A histidine on a helix, in a stretch that mixes greasy side chains with a lysine and an arginine, is the landmark of this site. The target is a putative bacterial quinol monooxygenase, and the binder is an antibody Fv.

Target sequence: MSSDNQAITVLGQVRAKARHEADVRAGLQALIEPARLESGCISYEMFEDVEHTGSFYFVEEWESQSALHLHVKRLQPHMNKILPMLSQQLQISVIRPPE

Starting design: VH: QVQLKESGPGLVAPSQSLSITCTVSGFSITDYDANWVRQPPEKGLEWLGMIEVDGSISYNSALKSRLSITKDNSKSQVFLKMNSLQTDDTARYYCAMYHYDKDTVYWGQGTLVTVSA VL: NIMMTQSPSSLAVSAGEKVTMSCKSSQSLYLLVYKKNALAWYQQKPGQSPKLLIYWASNRASGVPDRFTGSGSGTDFTLTINSVQTEDLAVYYCHQDLDGTTFGGGTKLEIK

The two are predicted to dock like this:
């Protein structure tokens, strides 16, 4: 039996360079509704750090690893446009409840 | 036993259409991207198109107007249709199944299609 | 389509020698989320279907001898065979799967 049927939770962290916060925020916000319409997306939420303007977090849930994989490939061209405005590398974690 | 088998017409006249069926046994195709690749005699591999796990389809831009790819998960079959064949479409046609993890790919033996007047 | 350019188109070496071959893509294959490159190497021996050697640019597929090493990132990639064996006679293809899937033109390896 394939383990691909387990839901996948993803935590993403994105930090904009100084003076690019608004452009990064808008670019990231534009990803939300398309992502929610993708096959296998359970939820896709964006947050901004209350104490650090321009620090953004994503909490996502996907029905399967294959659904997440397709999202990752489709996301790539959009993130390439945002990448020059980021102050650090993307930080992405696949997470689960502790055992 | 994993097996991919392409079944096609062998010989096709110019301007006719090609239909090839890839029949898969030994695993479920639902978690795989299904790809069609051809190889003319003594030449390299040329990607034709793919159907992804969610049904999204991509084609080689040079051949897009002549190609149609579909699949039937319940029958473990993937289908290639190619219109308006010419002699330079003579090639061995492969189906290949790529897993999203990248570490697993299955290839058929390929089926030779000859286009001649 | 992402264009894949391989060089050289062919080479011949003696058994035991080290070979390298190059693959260049028309755009970066680096997936930001995975922090890995969507680049594979395939081996095709005469009369056979292609066989996966390397995935994610540098990971050896199951059963592939450790003399095969993939390296590179972004747009420039290399396949190295440290000590060529006679059974390595084949055409080697690089392959991207970031946007569709496309192959390089191949590098034919001959053993003197």

Binder residues are marked VH or VL and numbered sequentially along each chain; unmarked residues, like that histidine, H69, are the target's. All structures and binding effects here come from modelling, not measurement. Each variant is compared with the baseline, the best design so far.

## Variant 1: VL L32N and V33Y

In CDR-L1, VL L32 lies against M79, L83 and L90, its backbone hydrogen-bonded to Q76, while VL V33 touches V72 and I92. The predicted effect is strongly positive, and both edits enter the baseline.

VL Y33 reaches further, adding V10, L68 and L75 and hydrogen-bonding to E60. It seems to fill a hydrophobic pocket with a polar partner for its hydroxyl. VL N32 gives up some packing but adds a side-chain hydrogen bond to Q76, so either edit may contribute.

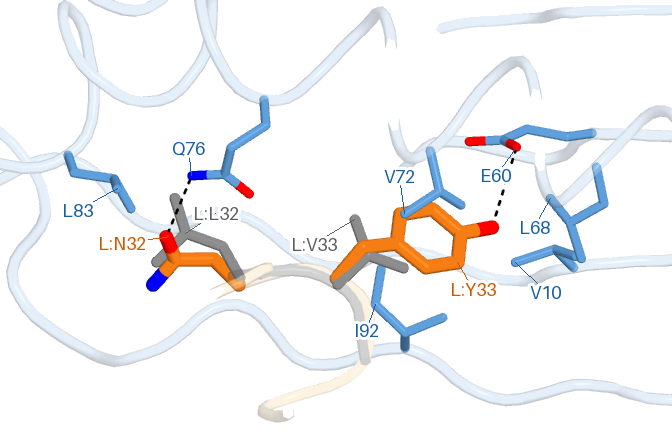
VL V33Y and L32N near V10, E60, Q76 and I92, with old side chains gray, new ones orange and target residues blue. Dashes in these pictures mark polar contacts in a single prediction; a bond that most other predictions lack is treated as absent in the text.

## Variant 2: VH S56R and VL Y34E

VH S56 hydrogen-bonds to R74, and VL Y34 rests on H69 and V72, with a hydrogen bond to the histidine. This pair is predicted to impair binding severely.

VH R56 brings a positive charge up against R74, and VL E34 only grazes the ring's former partners. Repulsion and lost packing probably both count.

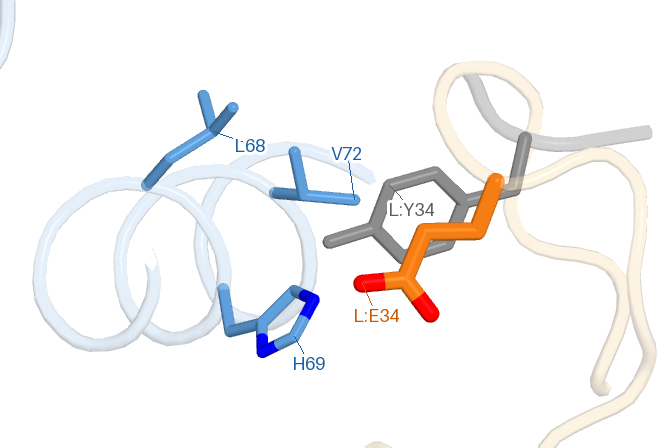
VL Y34E beside L68, H69 and V72.

## Variant 3: VH Y100N and VL Y33Q

VH Y100, in CDR-H3, covers D4, Q65, S66 and H69 and hydrogen-bonds to D4; VL Y33 occupies the pocket by E60. The variant comes out far behind in the prediction.

It settles into no reliable binding position, so new contacts cannot be read. Swapping both rings for smaller amides presumably removes too much packing surface.

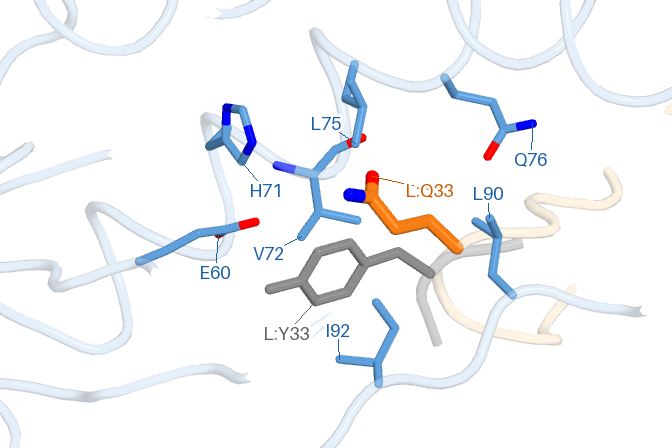
VL Y33Q, laid onto the baseline's pose, near E60, V72, L75 and I92.

## Variant 4: VH E52Q and VL N32L

VH E52 touches L70 and forms salt bridges with K73 and R74. VL N32, which reverts to leucine here, hydrogen-bonds to Q76 and touches L83. The result is predicted to bind more weakly.

VH Q52 keeps L70 but loses the salt bridges. VL L32 regains M79 at the cost of the side-chain bond to Q76. That packing apparently does not repay the lost polar contacts.

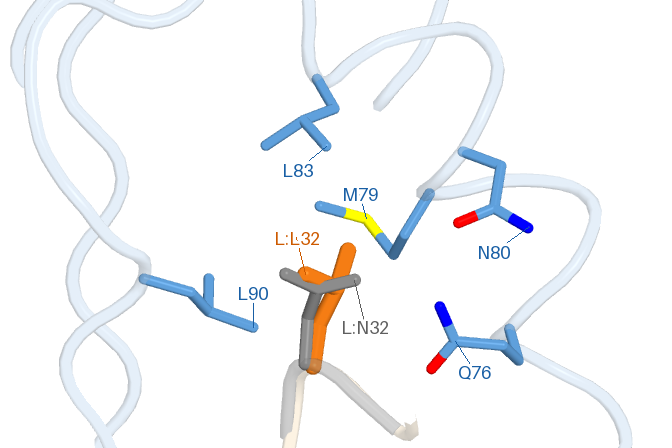
VL N32L among Q76, M79, L83 and L90.

## Variant 5: VH S58L and VL A38E

Neither VH S58 nor VL A38 makes lasting contact with the target. Changing them is predicted to be advantageous, and both edits are carried forward.

VL E38 now hydrogen-bonds to H69, while VH L58 stays clear. Nearby, VL W56 meets H69, VL L31 meets V72, and VL D97 takes over from VH E52 in pairing with K73. The new glutamate is the more visible explanation, though an indirect effect of the leucine is possible.

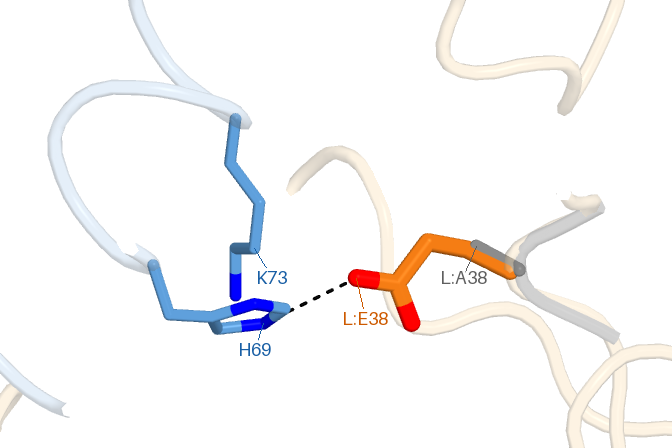
VL A38E near H69 and K73.

## Variant 6: VL L31M and K35L

VL L31 spans V72, K73 and Q76. VL K35 lies along Q89 and hydrogen-bonds to the backbone of L90. The predicted effect is strongly negative.

VL M31 misses Q76, and VL L35 keeps Q89 but has no amino group to offer the backbone. The bond from VL E38 to H69 also goes, suggesting that the loop sits less snugly.

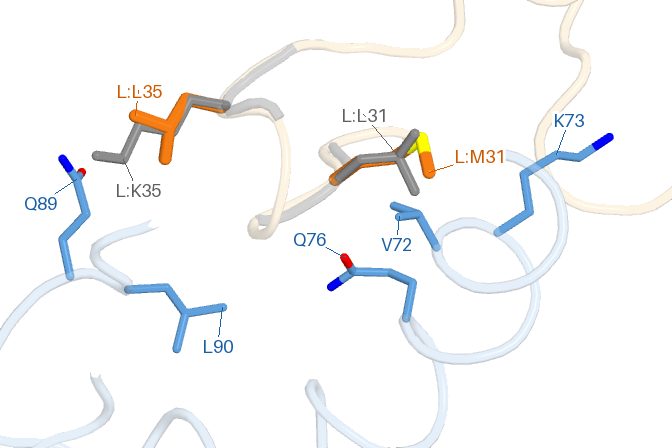
VL L31M and K35L with V72, K73, Q76, Q89 and L90.

## Variant 7: VH E52D and VL Y33E

VH E52 touches L70 and pairs with R74, while VL Y33 fills its pocket and bonds to E60. These edits are predicted to be highly damaging.

Modelling finds no dependable arrangement for the complex. A carboxylate among hydrophobic residues and beside E60 is the likely problem, although the shorter VH D52 may also struggle to reach R74.

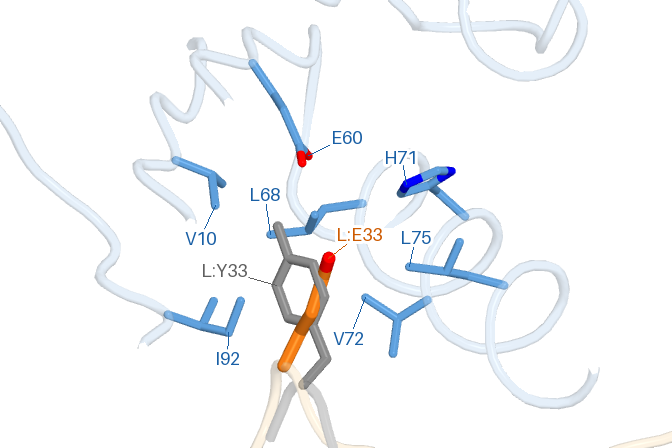
VL Y33E near V10, E60, L68 and I92.

## Variant 8: VL Y33W and Y34R

These neighboring tyrosines bond to E60 and H69 respectively, and both lean on V72. The variant is predicted to bind much more weakly.

VL W33 keeps V10, V72 and I92 but loses L68, L75 and the E60 bond, so a bigger ring is not necessarily a better fit. VL R34 preserves the H69 bond without the packing, and VL K35 lets go of Q89 and L90.

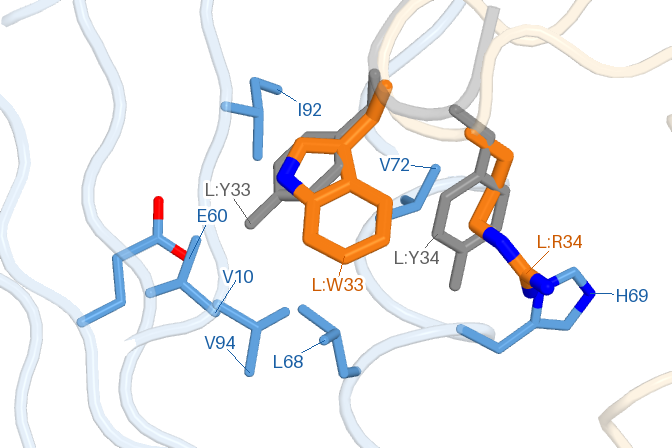
VL Y33W and Y34R with V10, E60, H69, V72 and I92.

## Variant 9: VL Y33R and Y34L

The same tyrosines change, VL Y33 from the pocket and VL Y34 from the surface of H69 and V72. This combination comes out behind in the prediction.

VL R33 forms a salt bridge with E60, which may soften the loss, but gives up V10, L68 and L75. VL L34 touches only V72, and VL K35 again detaches. Charge pairing does not appear to replace the rings' packing.

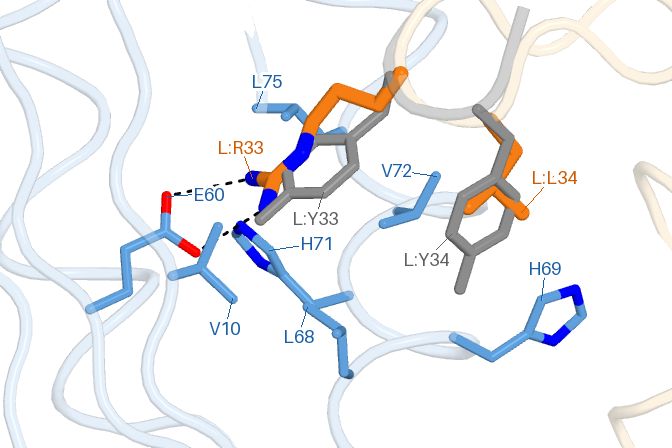
VL Y33R and Y34L near E60, L68, H69 and V72.

## Variant 10: VL W56Y and L98W

VL W56, in CDR-L2, rests on H69, and VL L98, in CDR-L3, just brushes K73. The pair is predicted to impair binding heavily.

VL W98 gains Q76, but VL Y56 scarcely meets H69. VH Y100 also slips off the histidine, and VL K35 loses its partners. The added bulk may shift the whole Fv, though the contacts do not establish that.

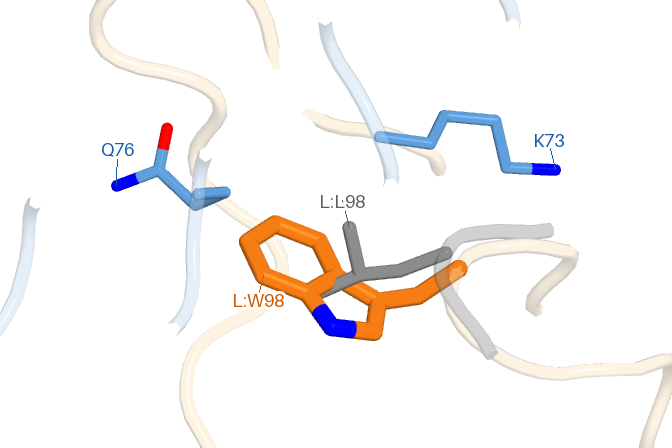
VL L98W beside K73 and Q76.

## Variant 11: VH T104N and VL Y34F

VH T104 has no persistent target contact; VL Y34 lies on H69 and V72 and hydrogen-bonds to the former. These edits are predicted to improve binding, and both join the baseline.

VL F34 sheds the hydrogen bond but adds L68, and VL Y33 now also presses against E60. The ring thus seems to matter more than its hydroxyl. VH N104 remains off the target, and its share is unknown.

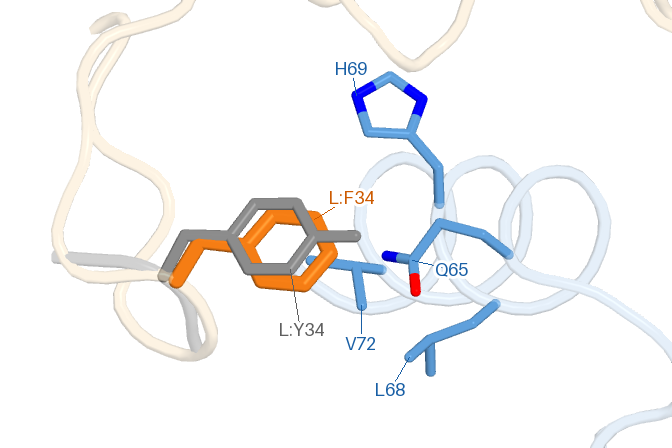
VL Y34F with L68, H69 and V72.

## Variant 12: VH Y100R and VL L31I

VH Y100 covers Q65, S66 and H69, and VL L31 covers V72, K73 and Q76. The prediction puts this variant far behind.

VH R100 finds L70 and a backbone hydrogen bond with H69, but leaves Q65 and carries positive charge toward K73. VL I31 retains only Q76, perhaps because its earlier branching fits the helix poorly.

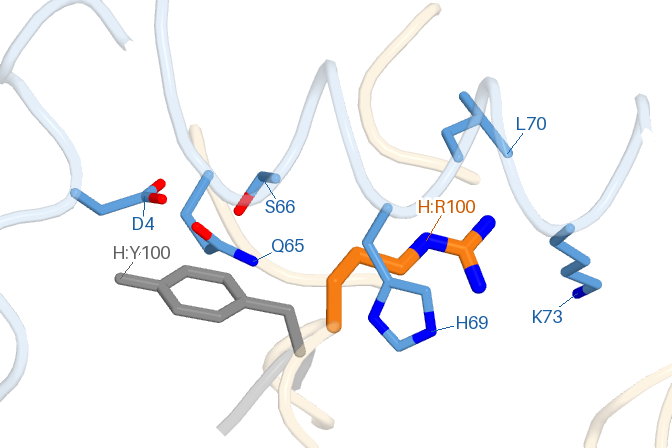
VH Y100R near Q65, S66, H69, L70 and K73.

## Variant 13: VL F34R and L98I

VL F34 sits against L68, H69 and V72, while VL L98 skims K73. Much weaker binding is predicted.

VL I98 is as peripheral as the leucine, which points toward the arginine. As in variant 8, VL R34 bonds to H69 but abandons the packing. VL Y33 also loses V10, and VL D97 its salt bridge with K73.

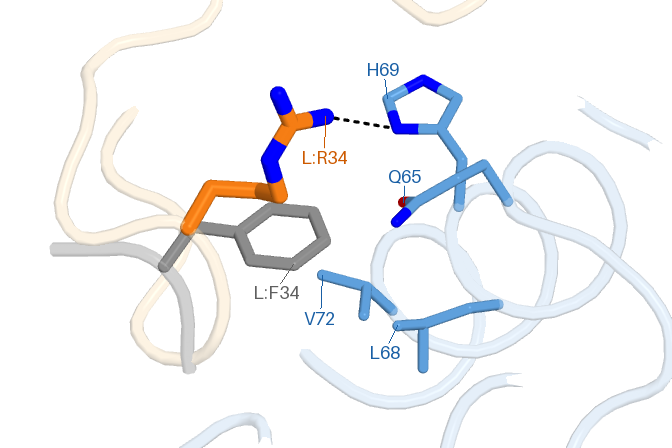
VL F34R beside L68, H69 and V72.

## Variant 14: VH D54E and VL F34L

VH D54 touches L70 and forms a salt bridge with R74; VL F34 contacts L68, H69 and V72. The predicted effect is sharply negative.

The longer VH E54 trades R74 for a hydrogen bond to S39, and VH E52 and VH V53 come off L70. VL L34 again reaches only V72. Keeping charge or hydrophobicity seems insufficient when the shape changes.

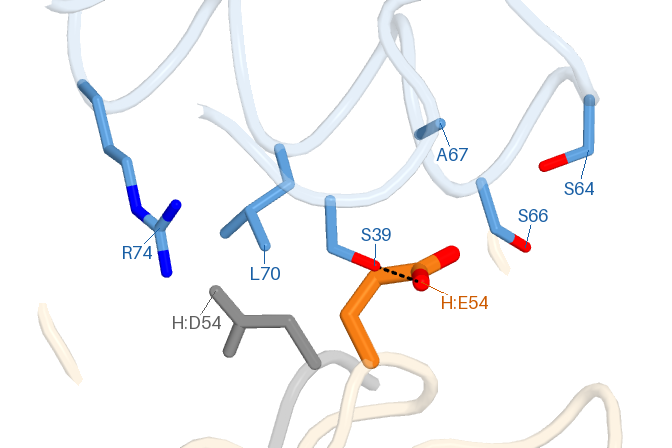
VH D54E near S39, L70 and R74.

## Variant 15: VH D33E and VL L31Y

VH D33 hardly reaches K73, whereas VL L31 lies across V72, K73 and Q76. Enlarging both is predicted to be very damaging.

VH E33 gains a salt bridge with K73, and VL Y31 keeps the leucine's partners. VH E52 switches from R74 to K73, and VL Y33 loses its packing against E60. These shifts hardly explain so large a loss.

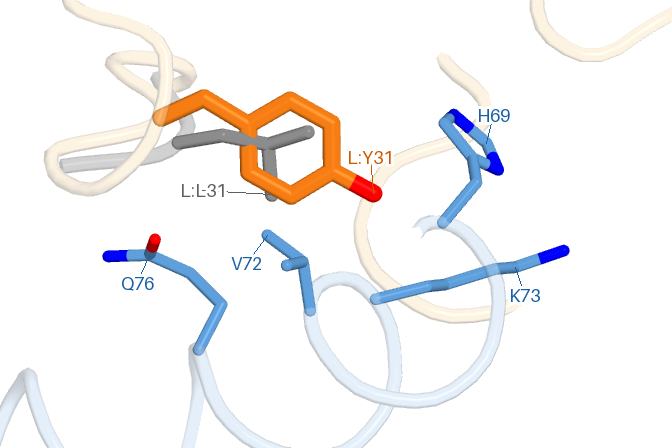
VL L31Y with V72, K73 and Q76.

## Variant 16: VH Y100N and VL E38Y

Both residues meet H69, VH Y100 by packing that extends to Q65 and S66, and VL E38 by a hydrogen bond. The variant is predicted to bind far more weakly.

As with VH Y100N in variant 3, no trustworthy complex emerges. That recurrence suggests the ring matters, though the accompanying edit could be responsible each time.

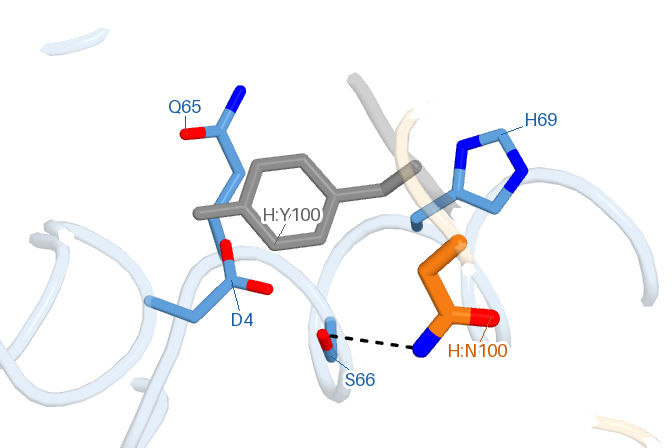
VH Y100N near D4, Q65, S66 and H69.

## The overall best design

Variant 11 is the best, predicted to bind far more tightly than the start, with a confidently modelled interface. It carries VH S58L and T104N, and VL L32N, V33Y, Y34F and A38E.

Final design: VH: QVQLKESGPGLVAPSQSLSITCTVSGFSITDYDANWVRQPPEKGLEWLGMIEVDGSILYNSALKSRLSITKDNSKSQVFLKMNSLQTDDTARYYCAMYHYDKDNVYWGQGTLVTVSA VL: NIMMTQSPSSLAVSAGEKVTMSCKSSQSLYLNYFKKNELAWYQQKPGQSPKLLIYWASNRASGVPDRFTGSGSGTDFTLTINSVQTEDLAVYYCHQDLDGTTFGGGTKLEIK

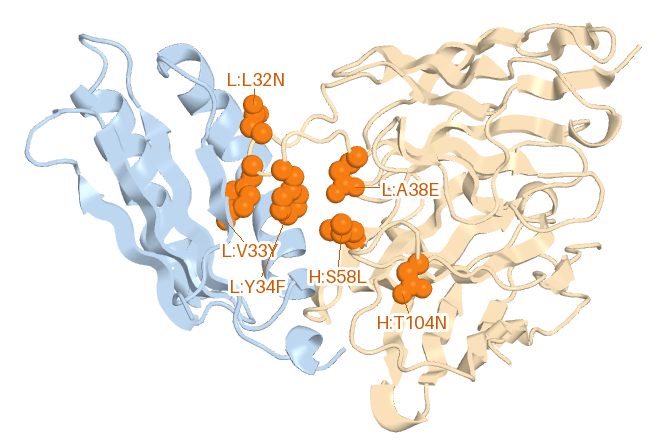
The final complex, with the target pale blue, the binder pale orange and side chains that differ from the start as orange spheres.

## What this target wants

Because edits came in pairs, preferences at single positions are inferences. The predictions favor an interface centered on CDR-L1, with tyrosine at VL 33 filling the hydrophobic pocket and bonding to E60, and phenylalanine at VL 34 covering L68, H69 and V72. Around them, they favor leucine at VL 31, asparagine at VL 32 for Q76, lysine at VL 35 for the L90 backbone, and glutamate at VL 38 for H69. Tyrosine at VH 100 covers Q65, S66 and H69.

The basic residues appear to want acidic or small polar partners of the right length: VH E52, VH D54 and VH S56 for R74, and VL D97 for K73. The predictions argue against adding positive charge near that pair, putting an acid beside E60, adding bulk at VL 31 or VL 98, or trading the aromatic rings for flexible or charged side chains, even when a new polar bond results.